# Changing an antibody Fv against an Aeropyrum camini thioredoxin

The target is the thiol-disulfide isomerase and thioredoxin from Aeropyrum camini.

Target sequence: MDGRMTKIVTAKDVKDVLRELDSSKKVVIDFWSPYCKPCEIIDKILLQLIESGECKDMTIIKVNAVETPEAILTFSVLGLPTLILYEDGKEKARFYGAKDVEEIKEMLKC

Starting Fv, numbered sequentially along each chain: VH: EVKLVESGGGLVKPGGSLKLSCTASGITLKRYAMSWVRQIPEKRLEWVASIKINGRTYYPDSVKGRFTISRDNVRNILYLQMSSLRSEDTALYYCARLTNKAYWGQGTLVTVSS VL: DIVMTQAAFSNPVTLGTSASISCRSTKSVYSFDGTIFLYWYLQKPGQSPQLLIYQGSKRASGVPDRFSSSGSGTDFTLRISRVEAEDVGVYYCAQLSVRSDTFGGGTKLEIK

Computed backbone of the complex, before any changes:
Amino acid sequence: MDGRMTKIVTAKDVKDVLRELDSSKKVVIDFWSPYCKPCEIIDKILLQLIESGECKDMTIIKVNAVETPEAILTFSVLGLPTLILYEDGKEKARFYGAKDVEEIKEMLKC
Amino acid sequence: EVKLVESGGGLVKPGGSLKLSCTASGITLKRYAMSWVRQIPEKRLEWVASIKINGRTYYPDSVKGRFTISRDNVRNILYLQMSSLRSEDTALYYCARLTNKAYWGQGTLVTVSS
Amino acid sequence: DIVMTQAAFSNPVTLGTSASISCRSTKSVYSFDGTIFLYWYLQKPGQSPQLLIYQGSKRASGVPDRFSSSGSGTDFTLRISRVEAEDVGVYYCAQLSVRSDTFGGGTKLEIK
């Protein structure tokens, strides 16, 4: 995918996240785990916003906290679900906990 | 190859101040959580400061309010500003990345003595 | 605050035999999602510490498989099979977290 399309990538380690922060203008880091029921709701809302075209021109990086726990320490994640918005390599916002579709749209500047 | 080199240690009187530096090569400091850890020779390791990639900082109660960790992202240098120094702060101070790919410098010695 | 406790010395071991080093914490080292933030470091004489084990049981790069760590909750054991002379040093357990890092007092490995 090129940088004009929204893409979803799955991180295998913290350097996968750092690589996307270097190469993409708008990045959303989605911290989740298999044991996190509210994470399923957030993930569905994100997919809905991408499929509808309401949120575009971004990279969504999914980080499984169980498989990539160094990222928890690196990005100061205190709980799940956590979404972190980066623009031009800088953290612009972060949000913890359950959110509805309108709250997520506002957070991501969609 | 990653290399962390600490400097700025020395002899200082109680109540004094020092600023330690950690110059890094082979690693971009702003991309990782970085820490200062100290050790009295043949004694335990004690964590004293961390800075996360978004700039948040954390300290144990033993140094909170007296020590400040900071980072110069352009020059790739990690700092520890120490003030109100006490004799119990005498230690070898390491600059480190502690997590899954850990790197430690060789340390810089701080001696607080009257 | 979490406290990590280790005995200052291991039981002395003969080269080629196994050693065990215990680490106990006053609180669980599990993160909010069940991840284990327990780490082991070795400090050889005159050297800086080096990482042996991360995330409870995973070996760091270059660490031989004769090093292993097991346990749960608050009790962890580092085992060293077939101890070699190069294994001499002080072994530290640590709990890393977002807000703090805490090291144990270190256990010196003794060889007879």

All structures and outcomes here are computed predictions, and none has been checked by measurement.

## Trial 1: VH R31D/Y32N/I53V

In the starting design, VH R31 lies against target L18 and forms a salt bridge with target D22. VH Y32 grazes target L18, and VH I53 rests on target T74 and F75.

The variant is a better predicted binder and becomes the running best. VH D31 keeps the L18 contact, VH N32 has no lasting partner, and VH K30 takes over the salt bridge. VH V53 gains a backbone-to-backbone hydrogen bond with target T74, perhaps because the shorter side chain lets the loop approach, while VL D33 loses its bond to the target V66 backbone. The three changes cannot be credited separately.

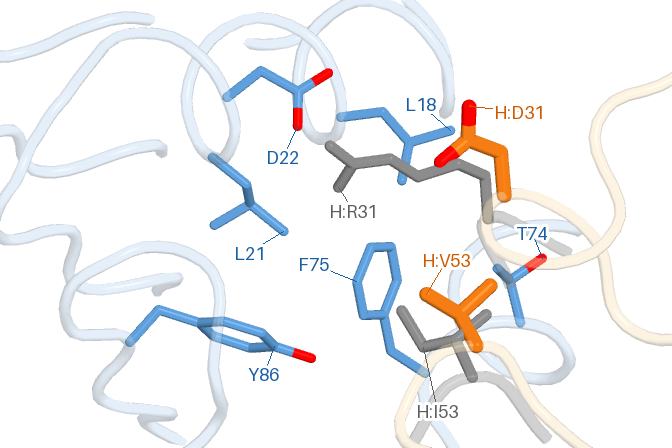
VH I53V and R31D with target L18, L21, D22, T74, F75 and Y86, showing old side chains in gray, new ones in orange and target residues in blue. Throughout, dashed lines are the polar contacts of just the one model drawn; the description keeps to bonds found in a majority of the models.

## Trial 2: VH D31R and VL F32W

VH D31 touches target L18, and VL F32 sits against target I72 and the loop from V77 to L80.

Predicted binding is weaker, so the running best stays. VH R31 recovers its salt bridge to target D22, but VH K30 loses its own. VL W32 keeps the old contacts and bonds to the target V77 backbone, yet VL D33 and F37 lose target A65 and I72, respectively. The larger ring may displace its neighbours.

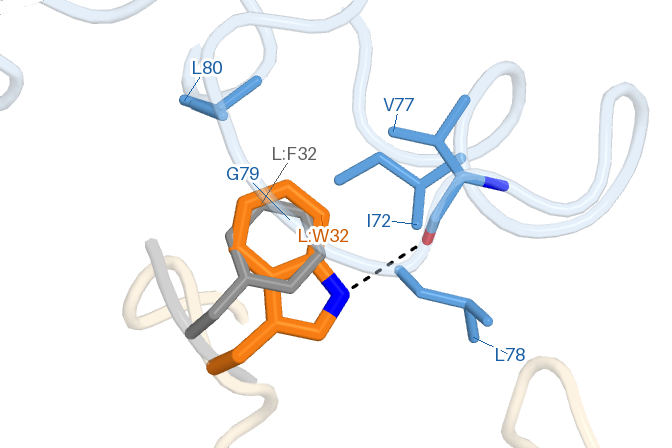
VL F32W beside target I72 and V77 to L80.

## Trial 3: VH K101S and VL R99Q

VH K101 has no steady contact with the target, while VL R99 leans on target L78.

Predicted binding is about the same, and neither change is kept. Neither new residue holds a contact, and VL D33 loses target A65. The arginine's contact with target L78 therefore seems to matter little.

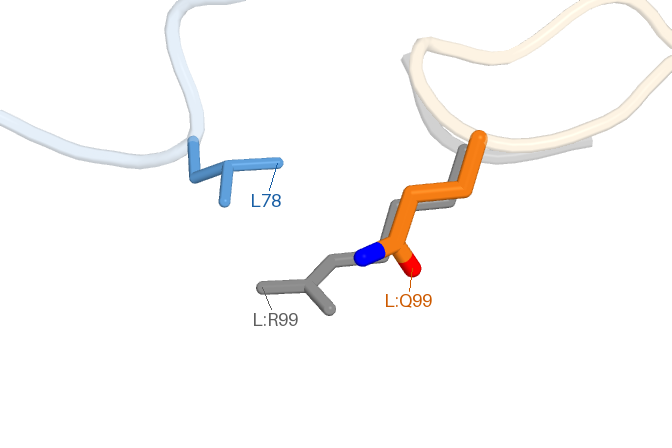
VL R99Q next to target L78.

## Trial 4: VH V53T/N54S and VL L96H

VH V53 packs against target T74 and bonds to its backbone, VH N54 hydrogen-bonds to target E91, and VL L96 just reaches target L73.

This is a much poorer predicted binder, and it is dropped. It cannot be placed on the target with confidence, so there are no new contacts to read. Serine may be too short to reach target E91, and the other two changes make nonpolar positions more polar.

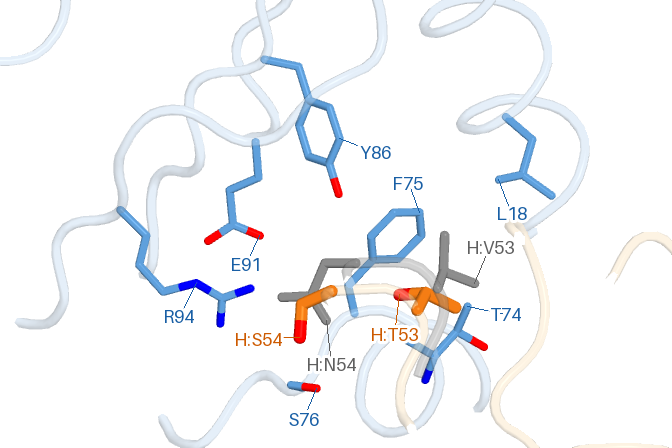
VH V53T/N54S overlaid on the earlier pose, with target L18, T74, F75, S76, Y86, E91 and R94.

## Trial 5: VH Y58L/R97E and VL F32L

VH Y58 brushes target S76, VH R97 forms a salt bridge with target E70, and VL F32 covers target I72 and V77 to L80.

Predicted binding is far weaker, and the running best stands. No reliable pose emerges. Charge reversal is a plausible cause, since VH E97 would face the acidic target E70, but two aromatic rings also disappear.

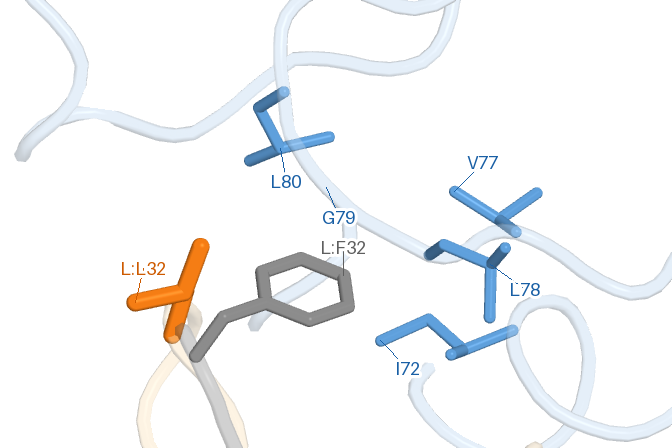
VL F32L overlaid on the earlier pose, with target I72 and V77 to L80.

## Trial 6: VH R56P and VL F32E

VH R56 lies against target R94, bringing two positive charges together. VL F32 occupies the largely nonpolar patch of target I72 and V77 to L80.

The result is a poorer predicted binder and is not kept. VH P56 only skims target S76, and VL E32 holds no contact, although VL D33 shifts from target A65 to L80 and VL T35 reaches target V66. Losing the ring probably costs more than relieving the repulsion gains.

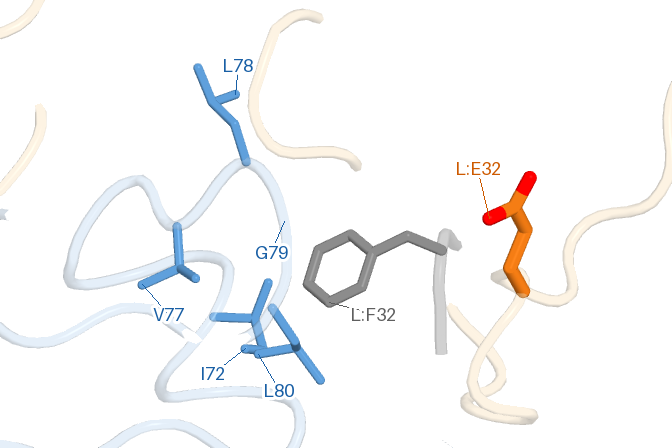
VL F32E with target I72 and V77 to L80.

## Trial 7: VH N54D and VL R99P

VH N54 hydrogen-bonds to target E91, and VL R99 touches target L78.

The pair makes predicted binding much weaker and is discarded. The pose is uncertain, but aspartate would replace a hydrogen-bond donor with a negative charge beside target E91. Proline could also distort CDR-L3.

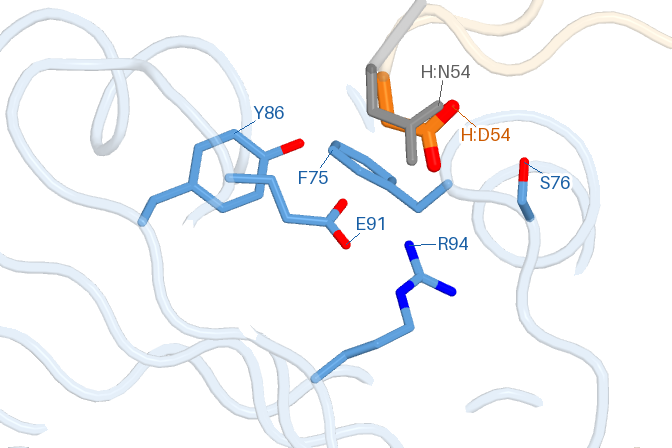
VH N54D overlaid on the earlier pose, with target F75, S76, Y86, E91 and R94.

## Trial 8: VH Y58F and VL F32I/L96F

VH Y58 and VL L96 make glancing contacts with target S76 and L73, respectively. VL F32 spans target I72 and V77 to L80.

A far poorer predicted binder results, leaving the running best in place. There is no dependable pose to explain it. All three new residues are hydrophobic, which suggests that shape, or the tyrosine hydroxyl, matters as well as nonpolar character.

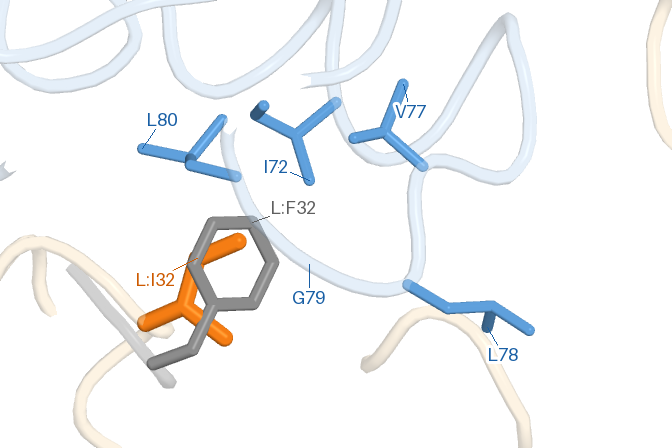
VL F32I beside target I72 and V77 to L80.

## Trial 9: VH N54Y and VL F37E

VH N54 bonds to target E91, while VL F37 rests on target P69, I72 and L73.

Predicted binding is much weaker, and both changes are dropped. The variant finds no convincing placement. Glutamate would be costly to bury against that nonpolar helix face, and tyrosine may be too large for the asparagine's site.

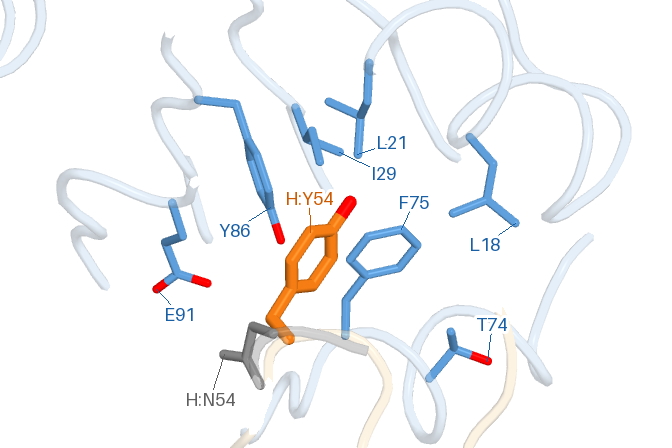
VH N54Y overlaid on the earlier pose, with target L18, L21, I29, T74, F75, Y86 and E91.

## Trial 10: VL F32S/Y39S/V98L

VL F32 contacts target I72 and V77 to L80, VL Y39 grazes target L73, and VL V98 nestles among target I72, L73, S76 and L78.

The variant is a much poorer predicted binder and is set aside. Its pose is unresolved. The two serines probably strip away nonpolar surface, and leucine may crowd the valine's space.

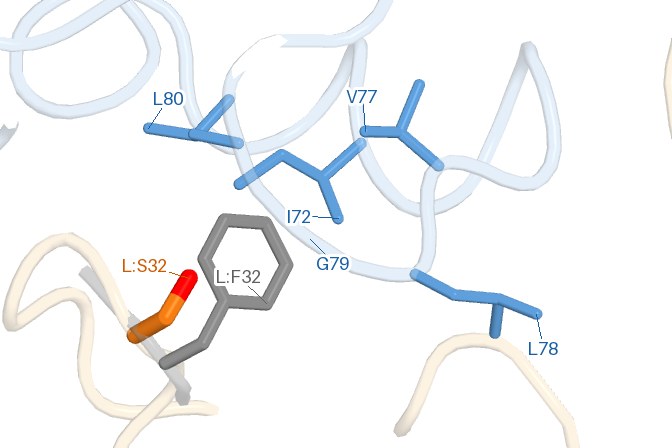
VL F32S overlaid on the earlier pose, with target I72 and V77 to L80.

## Trial 11: VH T99S and VL F37I

VH T99 touches and hydrogen-bonds to target E70. VL F37 lies across target P69, I72 and L73.

Predicted binding comes out far weaker, so the running best is unchanged. No trustworthy pose is available. Serine retains a hydroxyl and isoleucine is still nonpolar, so lost bulk or altered shape is the likelier explanation.

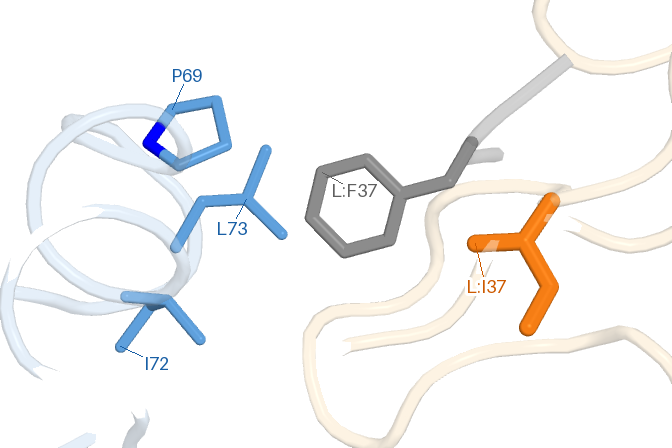
VL F37I against target P69, I72 and L73.

## Trial 12: VH D31R/N100E

VH D31 rests on target L18, and VH N100 on target E70.

This variant is a poorer predicted binder and is not carried forward. VH R31 again takes the target D22 salt bridge from VH K30, and VH V53 loses its backbone bond to target T74. VH E100 sits close to target E70, where repulsion probably adds to the cost.

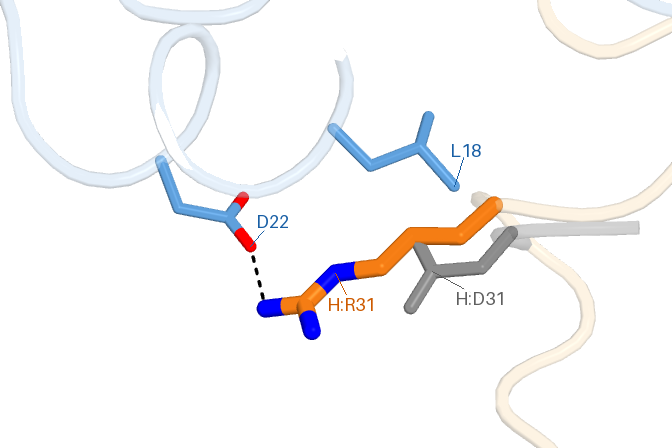
VH D31R with target L18 and D22.

## Trial 13: VH T99L and VL D33A

VH T99 hydrogen-bonds to target E70, and VL D33 touches target A65.

Predicted binding is much stronger, making this the running best. VH L99 gives up the hydrogen bond but packs against target E70 and L73, while VL A33 contacts target A65 and V66. VL F32 trades target V77 for A65, and VL F37 and V98 lose target I72. Both changes put nonpolar groups against nonpolar surface, plausibly lowering the cost of shedding water, though their separate shares are unknown.

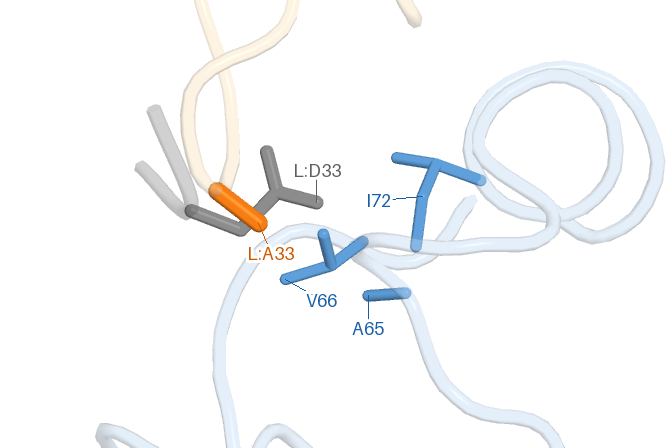
VL D33A beside target A65, V66 and I72.

## Trial 14: VL Y30V/F32L

VL Y30 lightly touches target I72, L73 and V77. VL F32 now covers target A65, I72 and L78 to L80.

With these changes predicted binding is weaker, and they are dropped. VL V30 has no steady contact and VL L32 only skims target G79 and L80, although VL T35 and F37 gain target V66 and I72, respectively. The smaller side chains apparently cannot fill the space the rings occupy.

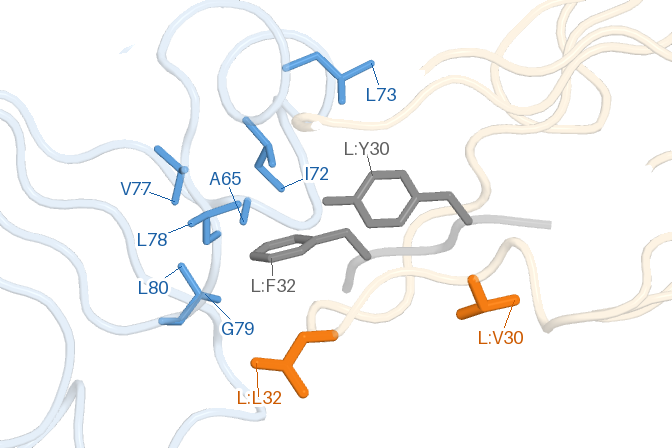
VL Y30V/F32L with target A65, I72, L73 and V77 to L80.

## Trial 15: VH A33L/R56S

VH A33 makes no steady contact, and VH R56 sits near the like-charged target R94.

The pair gives a better predicted binder, which becomes the running best. VH L33 reaches target L73, VH S56 brushes target S76, and VH K52 gains a bond to the target L73 backbone. In exchange, VH V53 loses its backbone bond to target T74, VH L99 loses target L73, and VH N100 loses a hydrogen bond to target E70. The new packing and reduced repulsion may both help.

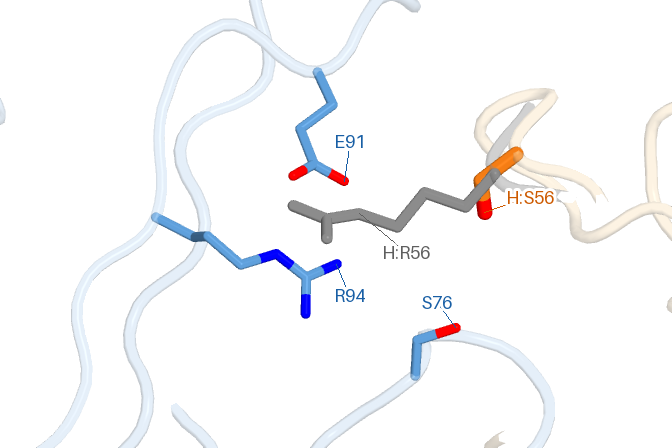
VH R56S near target S76, E91 and R94.

## Trial 16: VH L99F/N100A and VL F32T

VH L99 lies against target E70, to which VH N100 makes a backbone hydrogen bond. VL F32 contacts target A65, I72 and L78 to L80.

Predicted binding is far weaker, and the running best holds. VH F99 touches target E70 and L73, but VH A100 hardly reaches E70. VL T32 makes only a bond to the target L78 backbone, and VL A33 moves from target A65 to L80. That bond probably cannot replace the ring's broad packing, though the VH changes may also hurt.

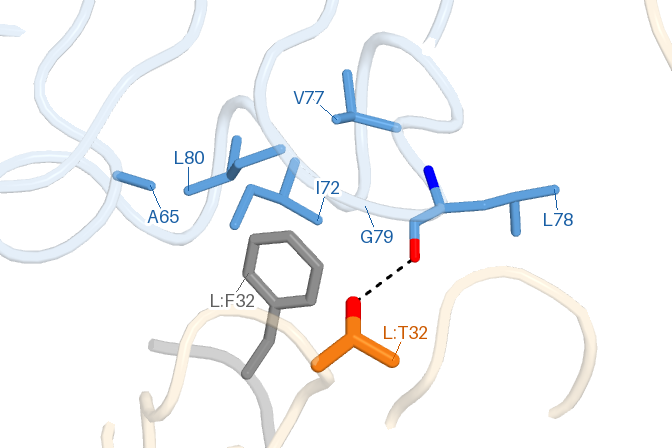
VL F32T with target A65, I72 and V77 to L80.

## What the predictions favor

The best design comes from trial 15. It carries VH R31D/Y32N/A33L/I53V/R56S/T99L and VL D33A, and it is a far better predicted binder than the start, with a confidently modelled interface.

Final Fv: VH: EVKLVESGGGLVKPGGSLKLSCTASGITLKDNLMSWVRQIPEKRLEWVASIKVNGSTYYPDSVKGRFTISRDNVRNILYLQMSSLRSEDTALYYCARLLNKAYWGQGTLVTVSS VL: DIVMTQAAFSNPVTLGTSASISCRSTKSVYSFAGTIFLYWYLQKPGQSPQLLIYQGSKRASGVPDRFSSSGSGTDFTLRISRVEAEDVGVYYCAQLSVRSDTFGGGTKLEIK

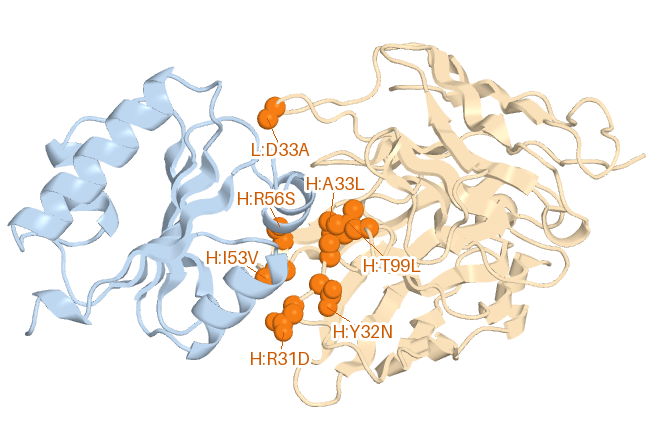
The whole final complex, with the target pale blue, the binder pale orange and side chains that differ from the start as orange spheres.

Since changes always come in groups, preferences at single positions are inferences. The predictions favor well-fitted nonpolar side chains over target A65, P69, I72, L73 and L78 to L80. That means phenylalanine at VL 32 and 37, alanine at VL 33, valine at VL 98 and leucine at VH 33. Nearby, VH L99 packs against target E70, and VH V53 against target L18 and T74.

Around this patch, they favor matched polar partners: VH K30 for target D22, VH N54 for target E91, VH K52 for the target L73 backbone, VH Y58 for target S76, and VH N100 and VL Y39 for target E70.

They argue against acidic side chains facing target E70 or E91, a positive charge beside target R94, and an arginine at VH 31 competing with VH K30. Above all, they favor keeping VL F32, VL F37 and VH N54, since every variant that replaces one of them is a poorer predicted binder.